The site on pol4, a type-X family DNA polymerase from Schizosaccharomyces pombe, poses a problem of charge and solvation. Its helices and neighboring loops present a cluster of arginines, interspersed with glutamates and small polar residues. An antibody covering this surface has to replace the water around those groups with suitable partners while accommodating long, flexible side chains.

Target sequence: MKILASSTNYVLHNRLSNSQYEDARSKIVNFGGEFTNDAAKADYIFVNYSQINRVRRELRTIGTPLETCVSCKLIVKIDWLNEPKESLTPGNPYVIWH

Starting antibody Fv: VH: QVQLQQWGAGLLKPSETLSLTCAVYGGSFSNYYWSWIRQPPGKGLEWIGEILHSGATNYNPSLKSRVTISVETSKNQFSLKLSSVTAADTAVYYCARVDYTWDYFDYWGRGTLVTVSS VL: DIEMTQSPDSLAVSLGERATINCRSSQSVLYSADNKNYLAWYQQNPGQPPKLLIYWASTRESGVPDRFSGSGSGTDFTLTISSLQAEDVAVYYCQQYHTSPLTFGQGTKVEIK

The two are predicted to dock like this:
């Protein structure tokens, strides 16, 4: 079973080059996840931030404030995609919000 | 106690690249985001962008195509490059520390006037 | 972008009198999830860099005199200097940190009458 099976995933573009963004999208698909361009539909939001308040600002900026994303389970540091050894749970060290 | 000292060339010709450096003293470099902000003569302040010690940047979309902010973490320094300058880029340029948690600026450099000749 | 508009552009006030500066945002800077106004005020004395005075619309930064106060919510904010001192001659800026890009008002110059 792939580690992102049955998940819908969004990648916040801020602080990523275009190649880093496309690499993250490819990894999500390779790990069995579905990609979305709409943060409000995502189960997981991958970000290049360590502080949730700055993620909240950027989600407000794109018109999908976090409180309107009813499906979102975790906000995750994007580096998790480089070598996902542990499944995504609220206790995972890459999770900054749940 | 945190002090930001900035330097760089103050007079440029059109099409040149603006280059400024800011050094951070008396505080942690790695725990904070660092910003460049500019002020055209007689006008308000404009946020240019921010950088973390890892090199991760976030830029004002209005300037993104011409701006590069970089970091020299071993020296507690960060720098601004703005390419293809015109007279509209004439301003006082400030480096600033972003608050640990929120997005306001608690310490500022003294500013560097950069003039782009006509 | 959230545009920040200050009024007046300049203000002349006698020593010891009240100075009132207004700031209006083109969109609300009140975040409903935490019920906070994402607004800061800065003071820029002549020849000096800006200095943080107030954040969260009304919270004074450490070391800022009690004569400075902020008020307002949503889109309309006020900085009040209750009794103007000579050292308060400066340009004052509001700044929103609700959304990116971070944006500032055009400034209000306060002078002694």
């Amino acid at each position: 079973m792939k580690i992102l099976a049955s998940s819908t995933n969004y990648v916040l573009h801020n602080r990523l080059s275009n190649s880093q963004y496309e690499d993250a999208r490819s990894k999500i698909v390779n790990f069995g996840g579905e990609f979305t361009n709409d943060a409000a539909k995502a189960d997981y939001i991958f970000v290049n931030y360590s502080q949730i308040n700055r993620v909240r600002r950027e989600l407000r900026t794109i018109g999908t404030p976090l409180e309107t994303c009813v499906s979102c389970k975790l906000i995750v540091k994007i580096d998790w995609l480089n070598e996902p050894k542990e499944s995504l749970t609220p206790g995972n060290p890459y999770v900054i919000w749940h | 106690q945190v002090q930001l000292q900035q330097w760089g060339a103050g007079l440029l010709k059109p099409s040149e690249t603006l280059s400024l450096t800011c050094a951070v003293y008396g505080g942690s470099f790695s725990n904070y985001y660092w910003s460049w902000i500019r002020q055209p003569p007689g006008k308000g302040l404009e946020w240019i962008g921010e950088i973390l010690h890892s090199g991760a940047t976030n830029y004002n979309p209005s300037l993104k195509s011409r701006v590069t902010i970089s970091v020299e973490t071993s020296k507690n320094q960060f720098s601004l490059k703005l390419s293809s300058v015109t007279a509209a880029d004439t301003a006082v340029y400030y480096c600033a520390r972003v608050d640990y948690t929120w997005d306001y600026f608690d310490y500022w450099g003294r500013g560097t006037l950069v003039t782009v000749s006509s | 972008d959230i545009e920040m508009t200050q009024s007046p552009d300049s203000l002349a006030v006698s020593l010891g009198e009240r100075a009132t500066i207004n700031c209006r945002s083109s969109q609300s800077v009140l975040y409903s999830a935490d019920n906070k106004n994402y607004l800061a005020w800065y003071q820029q004395n002549p020849g000096q860099p800006p200095k943080l005075l107030i954040y969260w619309a009304s919270t004074r930064e450490s070391g800022v005199p009690d004569r400075f106060s902020g008020s307002g919510s949503g889109t309309d904010f006020t900085l009040t200097i209750s009794s103007l001192q000579a050292e308060d001659v400066a340009v004052y800026y509001c700044q929103q940190y609700h959304t990116s890009p971070l944006t500032f008002g055009q400034g209000t110059k306060v002078e002694i009458k």

All structures and binding effects here come from computational prediction, not measurement. Residues are numbered sequentially along each chain, not by an antibody convention.

## Variant 1: heavy-chain Y100W

Heavy-chain Y100W is expected to hurt badly relative to the starting design. In CDR-H3, Tyr100 makes backbone hydrogen bonds with target Gln51 and Arg54, but with tryptophan the complex cannot be modelled reliably. The indole may not fit the loop conformation that those bonds require.

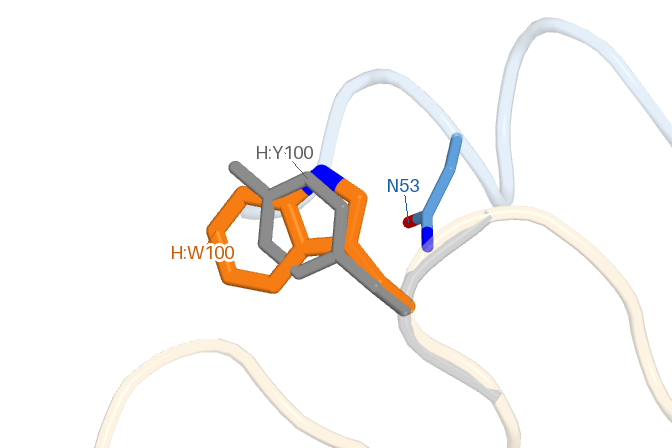
Heavy-chain Y100W near target Asn53, with the old binder laid onto the new pose, the old side chain gray, the new one orange and the target blue. Each close-up shows one of several predicted models, with close polar atoms joined by dashes; the description keeps to bonds found in a majority of the models.

## Variant 2: heavy-chain W102T

With heavy-chain W102T, computed binding goes down sharply. Trp102 lies against target Asn53 and forms a backbone hydrogen bond with Arg54, whereas the threonine variant has no dependable placement. A small, branched side chain probably cannot replace the broad face of the ring.

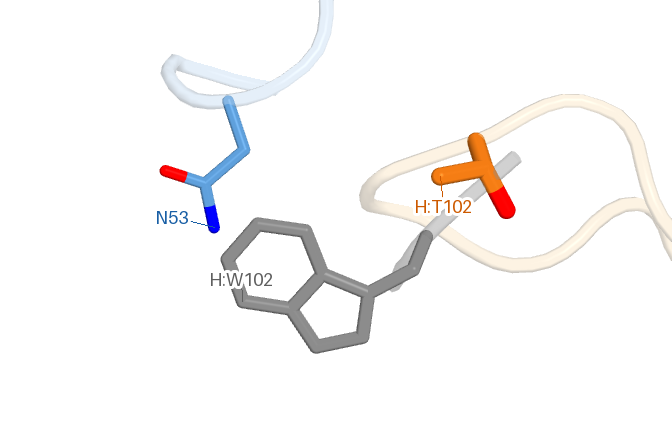
Heavy-chain W102T beside target Asn53.

## Variant 3: heavy-chain V98L

Heavy-chain V98L is predicted to stabilize the complex and becomes the running best. Either residue only grazes target Arg54, and the new contact appears elsewhere, between light-chain Ala33 and target Glu67. Any benefit is probably indirect, perhaps through the way CDR-H3 is supported.

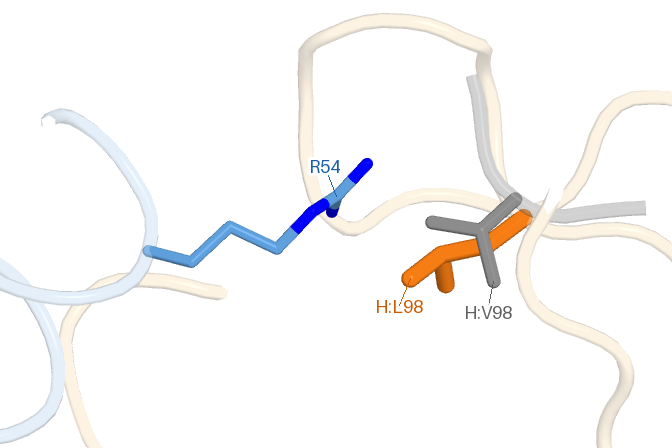
Heavy-chain V98L beside target Arg54.

## Variant 4: heavy-chain Y33W/D99Q

The heavy-chain pair Y33W/D99Q is predicted to destabilize the complex severely. Tyr33 had hydrogen-bonded to target Arg15 and rested against both Arg15 and Arg54, while Asp99 had a backbone hydrogen bond with Arg54. The new arrangement is too uncertain to read. Losing a hydroxyl or a negative charge beside arginines could be costly, but the two edits cannot be separated.

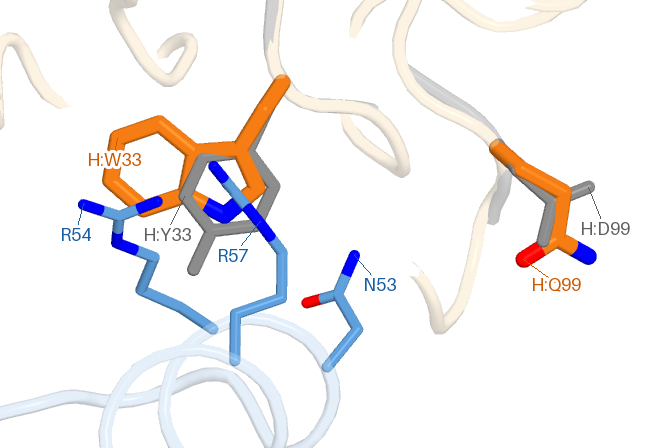
Heavy-chain Y33W/D99Q with target Asn53, Arg54 and Arg57, the old binder superimposed on the new pose.

## Variant 5: heavy-chain S54Y/light-chain H98W

Computed binding falls steeply with heavy-chain S54Y/light-chain H98W. Beforehand, Ser54 just brushes target Arg15, and His98 meets target Arg60 through packing and a backbone hydrogen bond. Afterward, no convincing binding mode emerges. Both edits add bulk, and either could be responsible.

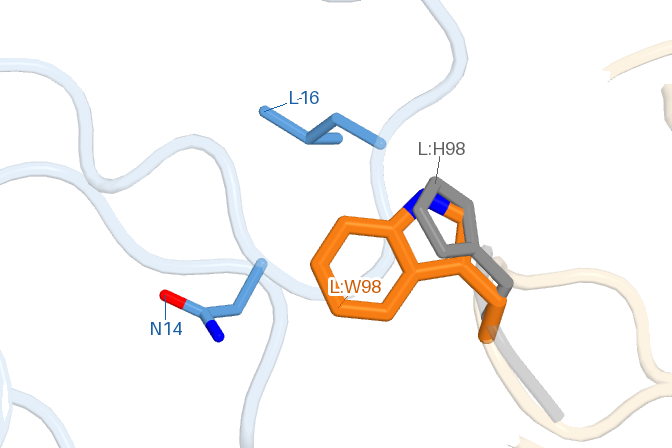
Light-chain H98W with target Asn14 and Leu16, the old binder overlaid on the new pose.

## Variant 6: heavy-chain Y100H

Heavy-chain Y100H is expected to hurt greatly. The prediction becomes too doubtful to say whether the backbone bonds to target Gln51 and Arg54 survive. Since a smaller ring fares poorly, as the larger one does, aromatic character alone seems insufficient here.

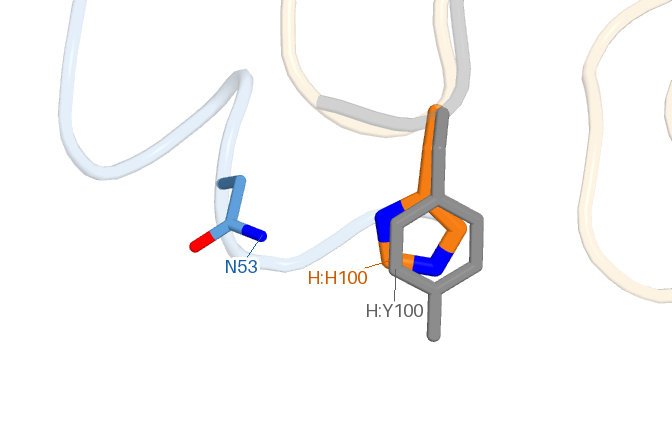
Heavy-chain Y100H near target Asn53, with the old binder laid onto the new pose.

## Variant 7: light-chain Y31F

Light-chain Y31F sends computed binding far down. In CDR-L1, Tyr31 hydrogen-bonds to target Arg56 and Glu67, and also lies against Arg60. Phenylalanine keeps the ring, yet the antibody no longer docks with any certainty. Only the hydroxyl has been removed, which suggests that its ability to donate and accept hydrogen bonds matters among these opposite charges.

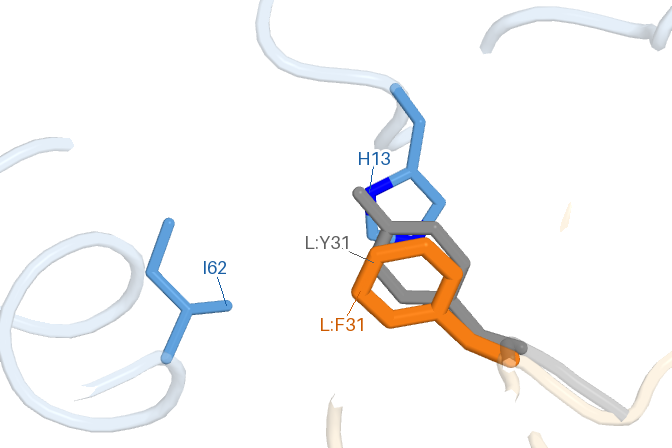
Light-chain Y31F with target His13 and Ile62, the old binder superimposed on the new pose.

## Variant 8: light-chain H98Y/S100T

Light-chain H98Y/S100T is expected to help, and both CDR-L3 edits join the running best. Tyr98 preserves histidine's packing and backbone hydrogen bond with target Arg60. Thr100 keeps serine's hydrogen bond to target Glu58 and its backbone bond with Thr61. It gives up the hydrogen bond to Arg57, gains another to Thr61, and now packs against Arg57 and Glu58 instead of Thr61. Light-chain Leu102 loses contact with target Arg57.

Threonine's extra methyl group may fill space along the helix while its hydroxyl remains available for bonding. Still, neither edit is tested alone, so the credit belongs to the pair.

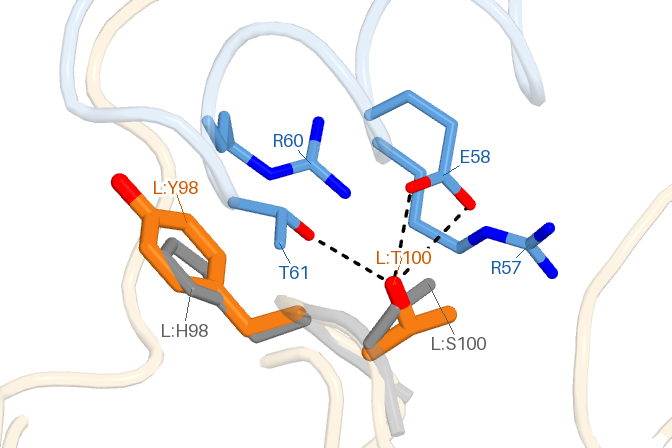
Light-chain H98Y/S100T with target Arg57, Glu58, Arg60 and Thr61.

## Variant 9: light-chain Y98A

A large destabilization is predicted for light-chain Y98A. Tyrosine had leaned on target Arg60, and trimming it leaves no trustworthy model of the complex. Alanine could in principle still make the backbone hydrogen bond, so the likely loss is the ring as a resting surface for arginine.

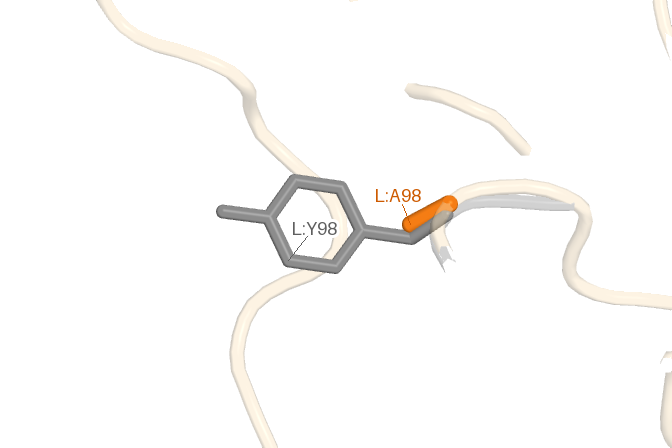
Light-chain Y98A, with the old binder overlaid on the new pose and no target residue near enough to draw.

## Variant 10: heavy-chain Y100V

Computed binding drops heavily with heavy-chain Y100V. An interface with backbone bonds to target Gln51 and Arg54 again gives way to an uncertain one. Tryptophan, histidine and valine all fare badly, so tyrosine's particular shape may organize the loop. Its backbone contacts alone do not explain this preference.

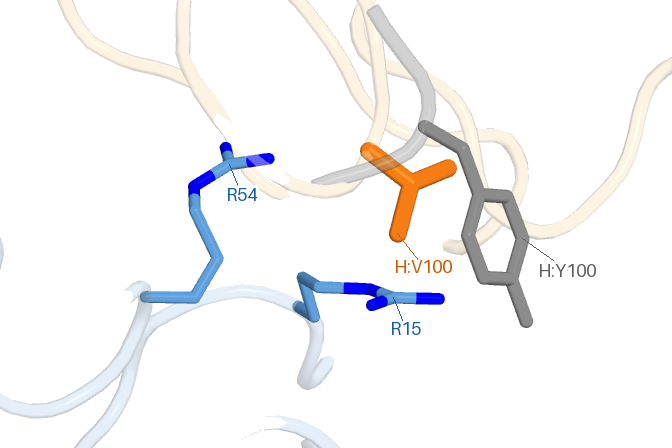
Heavy-chain Y100V with target Arg15 and Arg54, the old binder laid onto the new pose.

## Variant 11: heavy-chain L52S

Heavy-chain L52S leaves computed binding essentially unchanged and is not kept. In CDR-H2, leucine scarcely reaches target Arg15, while serine hydrogen-bonds to it. That bond may do little more than repay the cost of displacing water.

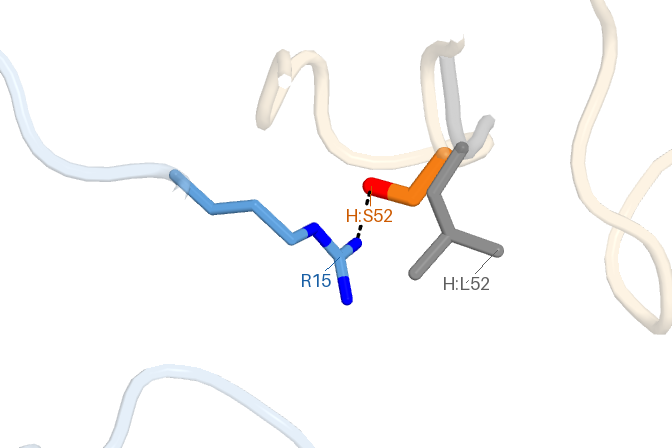
Heavy-chain L52S beside target Arg15.

## Variant 12: heavy-chain L52D

Heavy-chain L52D is predicted to stabilize the complex greatly and enters the running best. Aspartate turns leucine's marginal contact with target Arg15 into a salt bridge. Around it, heavy-chain Ala56 gains a backbone hydrogen bond with Arg15, while heavy-chain Tyr33 loses its hydrogen bond to that arginine and settles against target Tyr49. The comparison with serine suggests that complementary charge supplies what a neutral hydrogen bond does not.

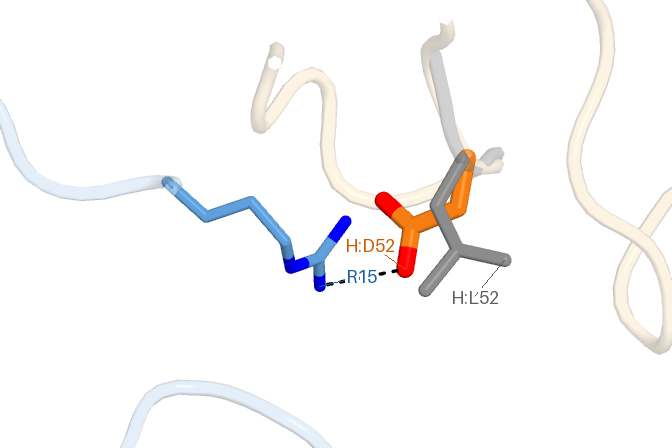
Heavy-chain L52D beside target Arg15.

## Variant 13: light-chain T99N

Light-chain T99N is expected to hurt. Threonine sits against target Arg60 and Thr61, but asparagine retains only the Thr61 contact. Across the interface, target Arg15 regains its hydrogen bond with heavy-chain Tyr33 and loses the backbone bond with heavy-chain Ala56. Threonine's compact, branched shape probably suits the helix better, although the distant rearrangement may also contribute.

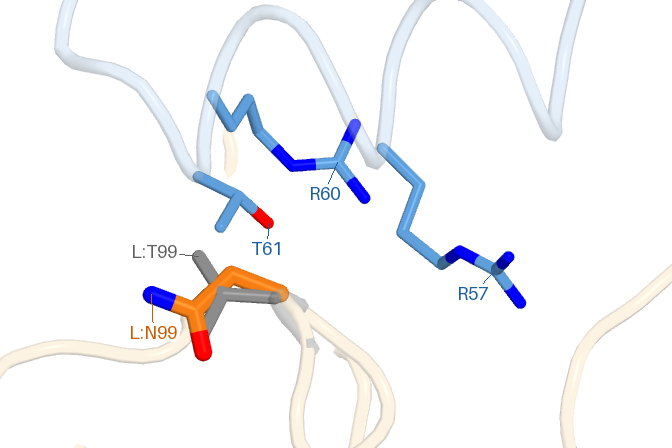
Light-chain T99N with target Arg57, Arg60 and Thr61.

## Variant 14: heavy-chain T101F

With heavy-chain T101F, computed binding holds about level, and the running best stands. A backbone hydrogen bond with target Asn53 is exchanged for one with Arg54. Heavy-chain Tyr33 stops packing against Arg54, and heavy-chain Glu50 comes close to the similarly charged target Glu58. The phenyl ring finds no packing of its own on the target, which may be why it adds nothing.

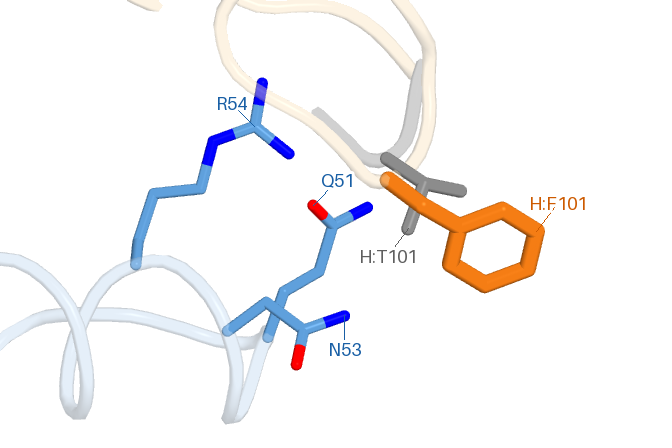
Heavy-chain T101F with target Gln51, Asn53 and Arg54.

## The overall best design

The best design combines heavy-chain L52D/V98L with light-chain H98Y/S100T. Its computed binding is far above that of the start, and its interface is predicted with confidence.

Final sequence: VH: QVQLQQWGAGLLKPSETLSLTCAVYGGSFSNYYWSWIRQPPGKGLEWIGEIDHSGATNYNPSLKSRVTISVETSKNQFSLKLSSVTAADTAVYYCARLDYTWDYFDYWGRGTLVTVSS VL: DIEMTQSPDSLAVSLGERATINCRSSQSVLYSADNKNYLAWYQQNPGQPPKLLIYWASTRESGVPDRFSGSGSGTDFTLTISSLQAEDVAVYYCQQYYTTPLTFGQGTKVEIK

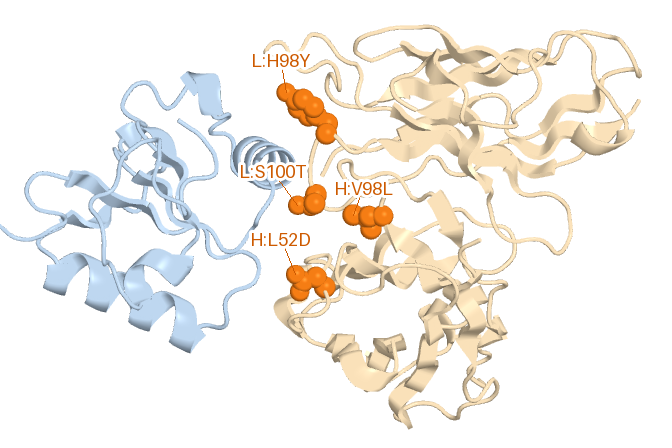
The whole final complex, with the target pale blue, the binder pale orange and side chains that differ from the start as orange spheres.

## What this target wants

The predictions favor carboxylates placed directly against the target's arginines. Heavy-chain Asp52 pairs with Arg15, heavy-chain Glu50 with Arg57, and heavy-chain Asp103 with Arg54 and Arg57, though only position 52 is tested among these.

Around those charges, they favor specific aromatics: heavy-chain Tyr100 and Trp102 in the loop that runs along target Gln51 to Arg54, light-chain Tyr31 with its hydroxyl for target Arg56 and Glu67, and a ring such as tyrosine at light-chain position 98 against target Arg60. Compact threonines at light-chain positions 99 and 100 suit the helix around target Thr61, the latter judged only alongside Tyr98. Leucine is preferred to valine at heavy-chain position 98.

The predictions argue against replacing heavy-chain Tyr100, trimming the packing rings, removing the hydroxyl of light-chain Tyr31, or putting asparagine at light-chain position 99. Heavy-chain Y33W/D99Q and heavy-chain S54Y/light-chain H98W are disfavored as pairs. Even a residue that bonds only through the backbone should not be assumed free to change.